# A nanobody against ribosomal protein uL30

The binder covers a surface made of two helical stretches, a short strand and their connecting loops, where small and hydrophobic side chains lie among several arginines. The target is large ribosomal subunit protein uL30 from a Chloroflexota bacterium. All structures and binding effects here are computed predictions, and none is a measurement.

Target sequence: MAARRTSSNPRTIKVKWVRSEIGHKAAARGTIRALGLRRLHHTVVVADTPQIRGMLRRVAFLVEVTEPGAEGSAE

Starting nanobody: EVQLVESGGGLVQPGGSLRLSCAASGRTDGTISMGWFRQAPGQEREFVALISIDDGETDYSDSAKGRFTISRDNAKNTVYLQMNSLKPEDTGVYFCAAFVQRGAINVYWGQGTQVTVSS

The predicted pose of the binder on its target:
């Protein structure tokens, strides 16, 4: 019997804030804060949804994005 | 699931004011912040304002600072966006967003409310 996963287990991605938003638009800072990133160099785990992906695209130059268990592969 | 219902949009003249409301219902435990994003035709959704649920800290885009105020009703899971001194460039669909942490952070969106600023 397969009892490894019994409920919704959405894909997640890790987002680390790695570069200061100083000198960039305030909308980028707002997006960083909306994603729960409150301190430089800290990491949050977010759901992998199209809406979250769109937000990450806006701040791609400020963050490192890593999928759990899929590091360093194609992209 | 969290359900978000926006209201308060409409047509207003430049310099006018609108107050948007967003009521959250359903499974709201774990909500860490709520806020407003907007989308104008031909553009991607952009940040406007955010309020943190635990401490009430707010953050605003440069275009919103000084003109918009986000607030929360402590007795309800409802946030408001008071928009003053509206300009034509504020026109767009305003979406309420709730960021909910249950392990991972998810975002939930309302269906949006149209704000049109035109003379």
């Amino acid at each position: 019997m397969a009892a490894r996963r019994t409920s919704s287990n959405p894909r997640t991605i890790k987002v680390k804030w790695v570069r200061s938003e100083i000198g960039h638009k305030a909308a980028a800072r707002g997006t960083i804060r909306a994603l729960g990133l409150r301190r430089l160099h800290h990491t949050v785990v977010v759901a992998d949804t199209p809406q979250i992906r769109g937000m990450l695209r806006r701040v791609a130059f400020l963050v490192e994005v890593t999928e759990p268990g899929a590091e360093g592969s194609a992209e | 699931e969290v359900q978000l219902v926006e209201s308060g949009g409409g047509l207003v003249q430049p310099g006018g004011s609108l107050r948007l409301s967003c009521a959250a219902s359903g499974r709201t435990d774990g909500t860490i912040s709520m806020g407003w994003f907007r989308q104008a035709p031909g553009q991607e959704r952009e940040f406007v304002a955010l309020i943190s649920i635990d401490d009430g800290e707010t953050d605003y885009s440069d275009s919103a600072k000084g003109r918009f105020t986000i607030s929360r009703d402590n007795a309800k899971n409802t946030v408001y966006l008071q928009m003053n001194s509206l300009k034509p460039e504020d026109t767009g669909v305003y979406f309420c967003a709730a960021f909910v942490q249950r392990g991972a952070i998810n975002v939930y969106w309302g269906q949006g409310t149209q704000v049109t600023v035109s003379s």

Numbering runs sequentially along each chain, without an antibody scheme. Changes are always in the binder, and each mutant is compared with the parent sequence, the best design up to that point.

## CDR3 along the target strand

The first mutant changes D to E at position 54 in CDR2 and I to N at position 105 in CDR3. D54 forms a salt bridge with target R38. I105 rests against target V44 and V46, with backbone hydrogen bonds to target V45 and A47. The modelled interaction gets weaker, and the binder has no reliable placement. A polar amide may suit the valines poorly, though the longer acid could also contribute.

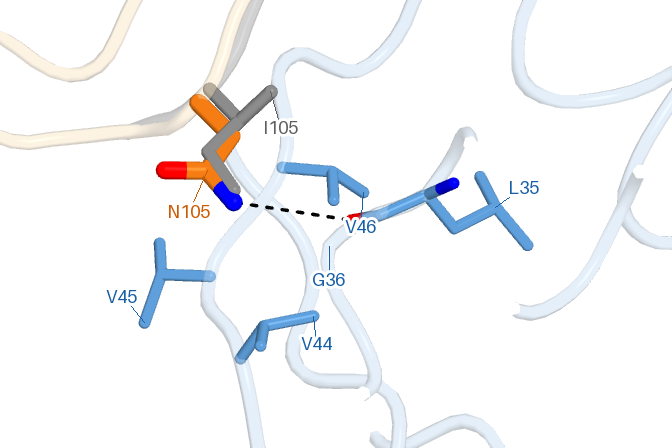
I to N at position 105 near target V44, V45 and V46, with the old side chain gray, the new one orange and target residues blue. Here and below, any dashes link polar atoms that lie close in one sampled model; only those that persist from model to model count as bonds in the text.

Next come F to L at position 99 and A to G at position 104. F99 lies against target A34 and M55, and A104 against target V45 and V46. The pair is predicted to be damaging, leaving the docking uncertain. Both changes remove nonpolar surface, and glycine may also loosen the loop.

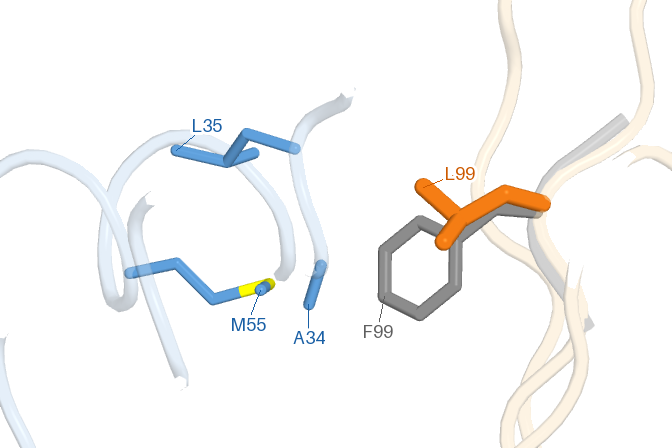
F to L at position 99, overlaid on the parent pose, with target A34, L35 and M55.

Another mutant combines S to V at position 52, E to I at position 57 and I to V at position 105. S52 grazes target R38, E57 has no lasting contact, and I105 sits on the strand. The modelled interaction gets stronger, and this becomes the parent sequence. V105 keeps the backbone bonds and the contact with target V46, losing that with V44. V52 still only grazes the target and I57 makes no steady contact, so the contacts leave the gain unexplained.

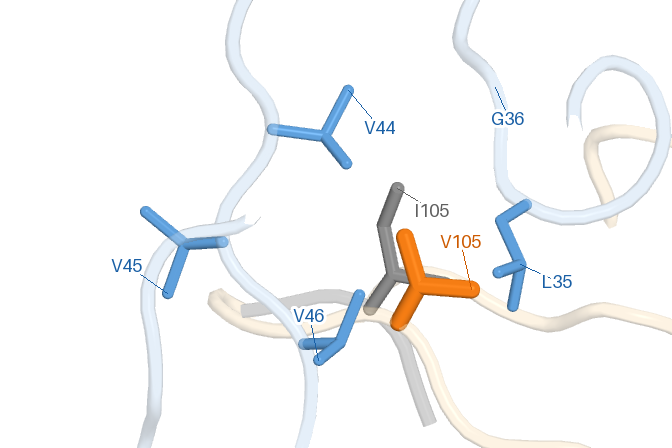
I to V at position 105, with target L35, V44, V45 and V46.

F to L at position 99 now accompanies V to P at position 105. In this parent, F99 touches target A34, L35 and M55, while V105 pairs with the strand. The predicted interaction becomes much weaker, with no dependable binding geometry. Proline lacks a backbone NH, which probably disrupts the pairing, and leucine may add to the loss.

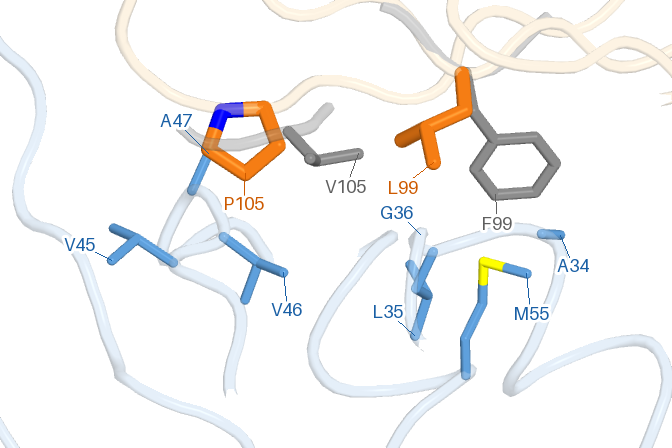
V to P at position 105 and F to L at position 99, overlaid on the parent pose, with target A34, V45, A47 and M55.

The following mutant has I to L at position 32 in CDR1, V to P at position 52 and V to E at position 105. Binder I32 skims target A34, L35 and G36, V52 skims target R38, and V105 lies on target V46. The set is predicted to be very damaging, and no clear pose emerges. A charge on the nonpolar strand is one plausible cause, and proline distorting CDR2 is another.

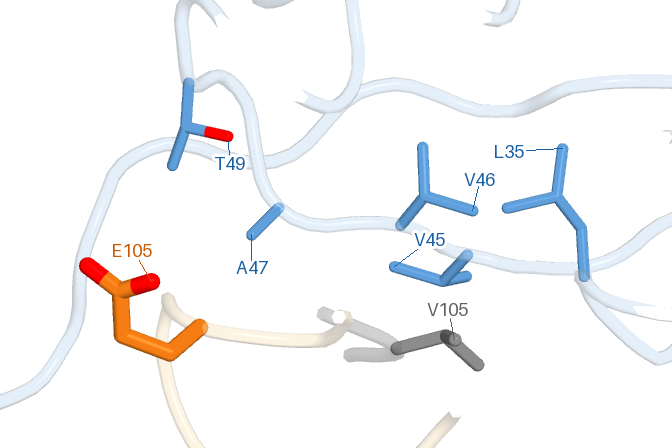
V to E at position 105, overlaid on the parent pose, with target L35, V45, V46 and A47.

F to S at position 99 is paired with N to T at position 106. F99 covers the patch around target M55, and N106 leans on target A47. The modelled interaction weakens sharply and the placement becomes uncertain. Serine would leave much of that hydrophobic patch uncovered, although threonine's share is unknown.

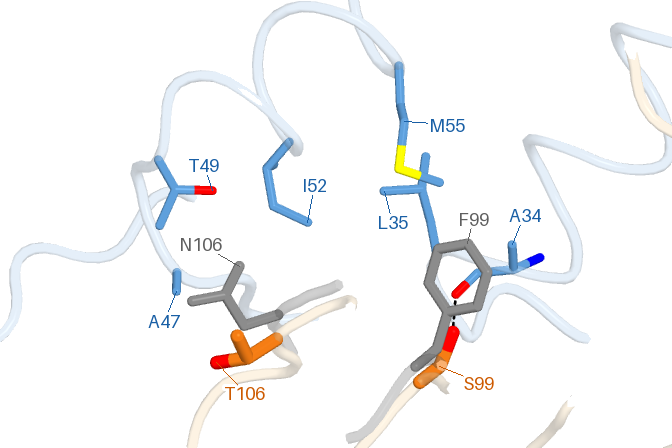
F to S at position 99 and N to T at position 106, with target A34, L35, A47 and M55.

## The R38 loop and the Q51 helix of the target

Here the changes are D to R at position 54 and V to L at position 107. D54 has no steady contact in the current parent, and V107 touches target I52. The combination is predicted to be advantageous and becomes the parent sequence.

L107 reaches target Q51 as well as I52, while R54 sits near the like charge of target R38. The pose shifts: binder I32 and S33 settle against target A34, and framework F47 moves from target A27 to M55. S33 loses its hydrogen bond to the A34 backbone, and binder L50 leaves target R33. The leucine's longer reach and the new seating may outweigh the charge repulsion, but neither change is tested alone.

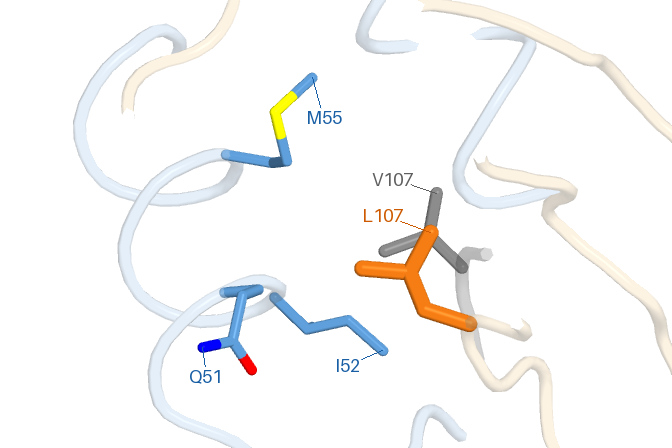
V to L at position 107, with target Q51, I52 and M55.

## CDR3 between the strand and the helices

One mutant joins I to S at position 32 with V to F at position 105. Binder I32 now rests on target A34, and V105 still contacts target V46. The modelled interaction gets far weaker, without a trustworthy pose. Serine gives up a nonpolar contact, and a phenyl ring may crowd the paired backbones.

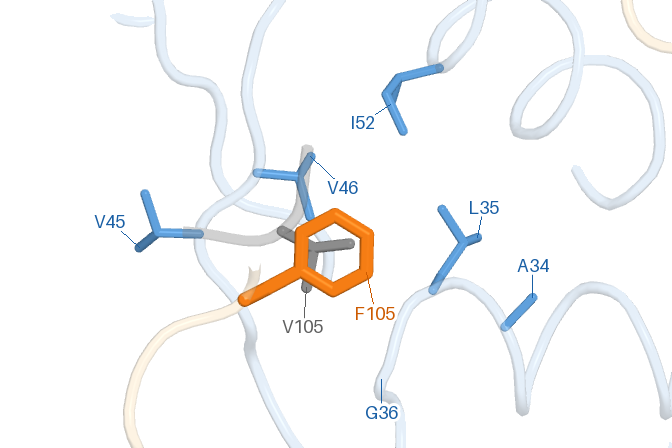
V to F at position 105, with target L35, V45, V46 and I52.

Next are F to W at position 99, which touches target A34 and M55, and V to T at position 105, on the strand. These are predicted to be strongly damaging, and the binder's position is unresolved. Tryptophan may be too large, while threonine keeps valine's shape but brings a hydroxyl to a nonpolar surface.

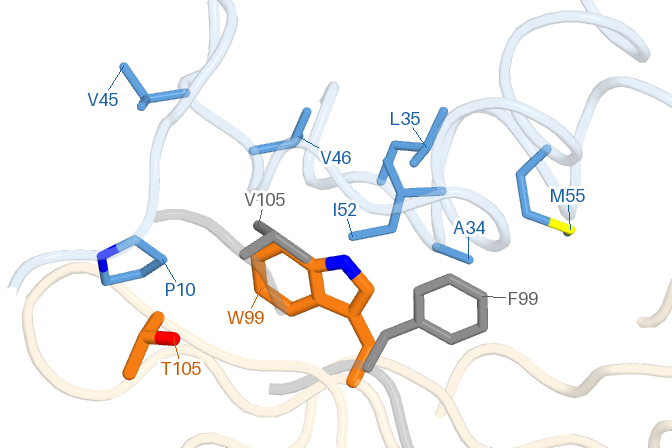
F to W at position 99 and V to T at position 105, overlaid on the parent pose, with target A34, V45, V46 and M55.

Three CDR3 changes follow: F to Y at position 99, G to L at position 103 and N to V at position 106. The old residues respectively contact target A34 and M55, brush target V45, and lean on target A47. Predicted binding gets much weaker, with no convincing arrangement. The tyrosine hydroxyl may lack a partner, or the other changes may reshape the loop.

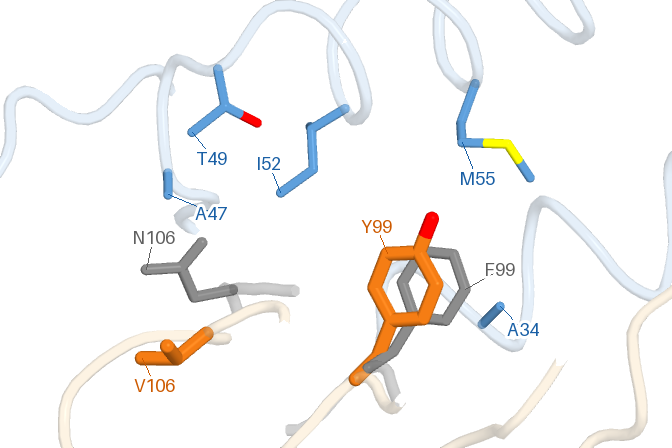
F to Y at position 99 and N to V at position 106, overlaid on the parent pose, with target A34, A47 and M55.

## The target's A34 helix and its neighbours

This mutant carries S to R at position 33, I to F at position 57 and N to V at position 106. In the parent, these residues touch target A34, R33 and A47, respectively. The modelled interaction gets far weaker.

Binder R33 keeps the A34 contact and hydrogen-bonds to the backbone of target A34 and L35. F57 stays on target R33, but V106 only brushes A47. The pose shifts, so binder E44 gains a salt bridge to target R58, F47 trades target M55 and R58 for G30, L50 regains target R33, and binder I32 leaves A34. The new polar bonds apparently fail to repay the lost packing.

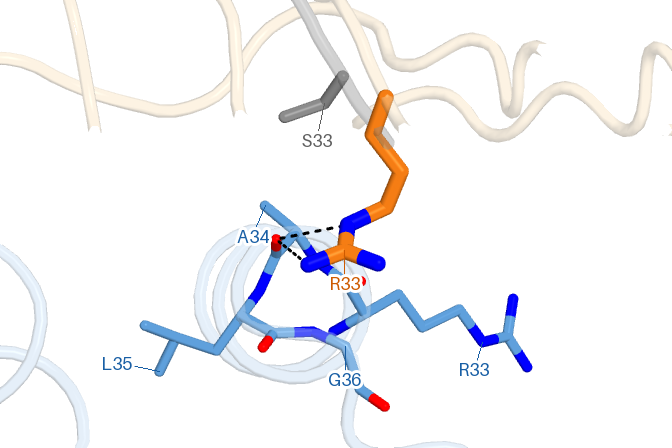
S to R at position 33, with target R33, A34, L35 and G36.

D to E at position 55, T to S at position 58 and F to H at position 99 come together. D55 forms a salt bridge with target R33, T58 grazes target G30, and F99 covers target A34 and M55. The mutant is predicted to be highly damaging and cannot be placed reliably. Histidine's more polar ring may suit the patch poorly, and the longer acid could misalign the bridge.

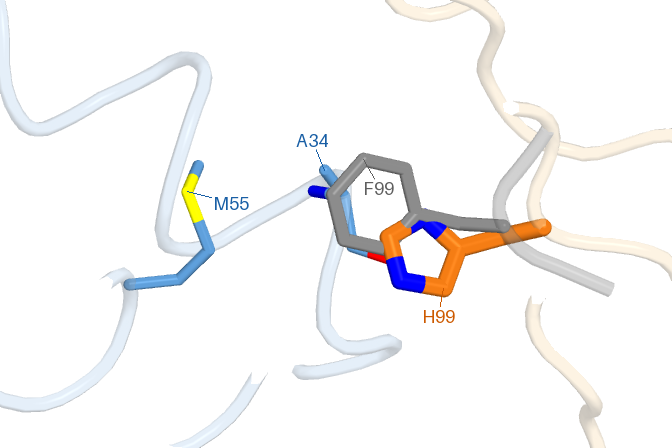
F to H at position 99, overlaid on the parent pose, with target A34 and M55.

S to R at position 33 returns with T to W at position 58 and F to I at position 99. S33 and F99 both meet target A34, while T58 lightly touches target G30. The modelled interaction again weakens greatly, leaving no settled pose. Two bulky additions may crowd the helix, and isoleucine cannot reproduce a flat ring.

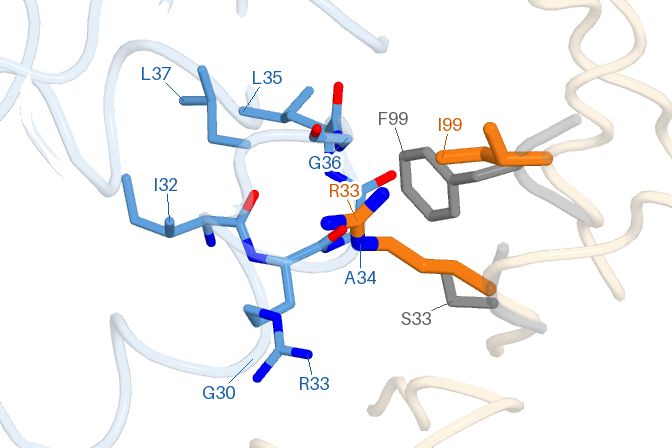
F to I at position 99 and S to R at position 33, overlaid on the parent pose, with target G30, R33, A34 and L35.

Another pair is S to I at position 33, facing target A34, and I to Y at position 57, against target R33. The predicted effect is very damaging, and the docking is uncertain. Both side chains grow, which may keep the loops from lying close to the helix.

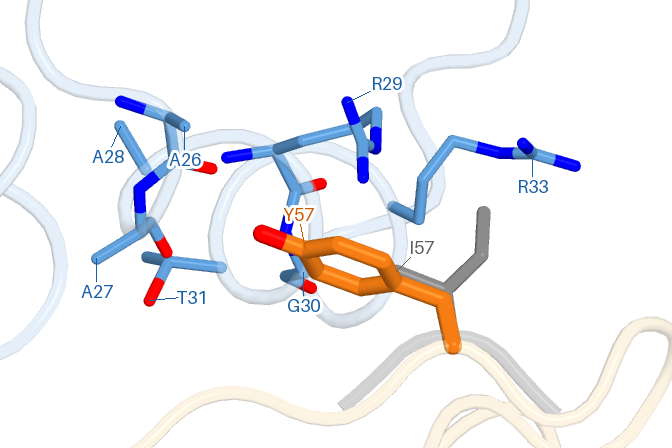
I to Y at position 57, overlaid on the parent pose, with target R29, G30 and R33.

I to V at position 32 is combined with N to M at position 106 and L to R at position 107. The old side chains contact target A34, target A47, and target Q51 and I52, respectively. The modelled interaction is far weaker, with no credible placement. Arginine beside hydrophobic I52 is a likely contributor, though the other changes may matter too.

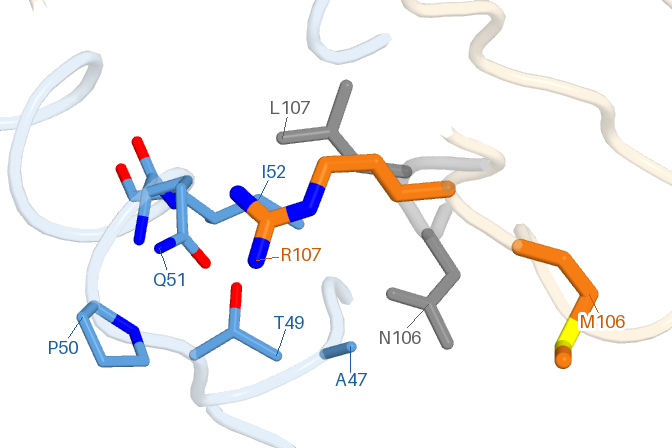
L to R at position 107 and N to M at position 106, overlaid on the parent pose, with target A47, Q51 and I52.

A further mutant has G to S at position 30, S to A at position 33 and G to R at position 103. Binder G30 has no lasting contact, S33 rests on target A34, and G103 brushes target V45. The set is predicted to be advantageous and is carried forward. The new residues keep those same relationships, while binder Y60 gains a backbone hydrogen bond to target R58 and V105 reaches target L35. Alanine may suit the close nonpolar fit at A34, but credit cannot be assigned to one change.

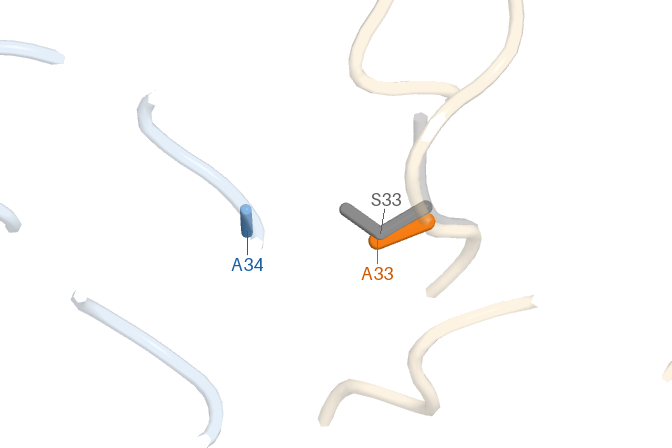
S to A at position 33, with target A34.

## The whole interface

That mutant is the best design overall, with a confidently modelled interface and much stronger predicted binding than the start. It carries S30, A33, V52, R54, I57, R103, V105 and L107.

Final nanobody: EVQLVESGGGLVQPGGSLRLSCAASGRTDSTIAMGWFRQAPGQEREFVALIVIRDGITDYSDSAKGRFTISRDNAKNTVYLQMNSLKPEDTGVYFCAAFVQRRAVNLYWGQGTQVTVSS

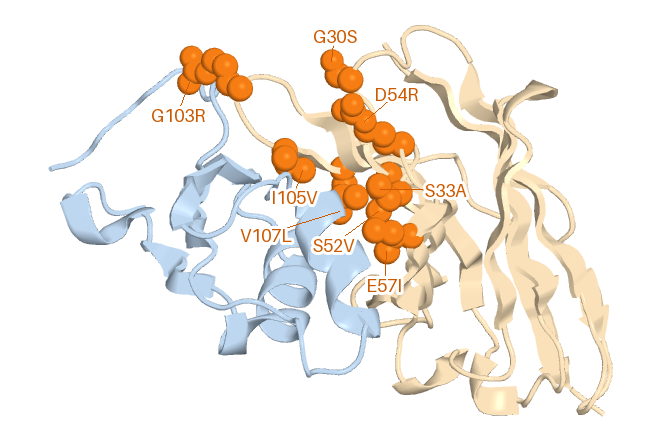
The final complex, with the target pale blue, the binder pale orange and side chains that differ from the start as orange spheres.

The predictions favor a CDR3 whose backbone pairs with target V45 and A47 through a branched, nonpolar residue at position 105, here valine. They favor F99 over target A34 and M55, A104 and N106 along the strand, and L107 against target Q51 and I52. Binder I32 and a small residue at position 33 suit target A34. Around this core, framework F37, F47 and W109 cover the helix bearing target Q51 and M55, V52 and I57 lie against target R33, and the acids D55 and D59 form salt bridges with target R33 and R58.

The predictions disfavor replacing F99, placing polar, aromatic or proline residues at position 105, and adding bulk at position 33, aromatic rings at 57 or charge at 107. Every mutant combines changes, so these preferences are inferred from recurring patterns and are least certain for changes tried only once.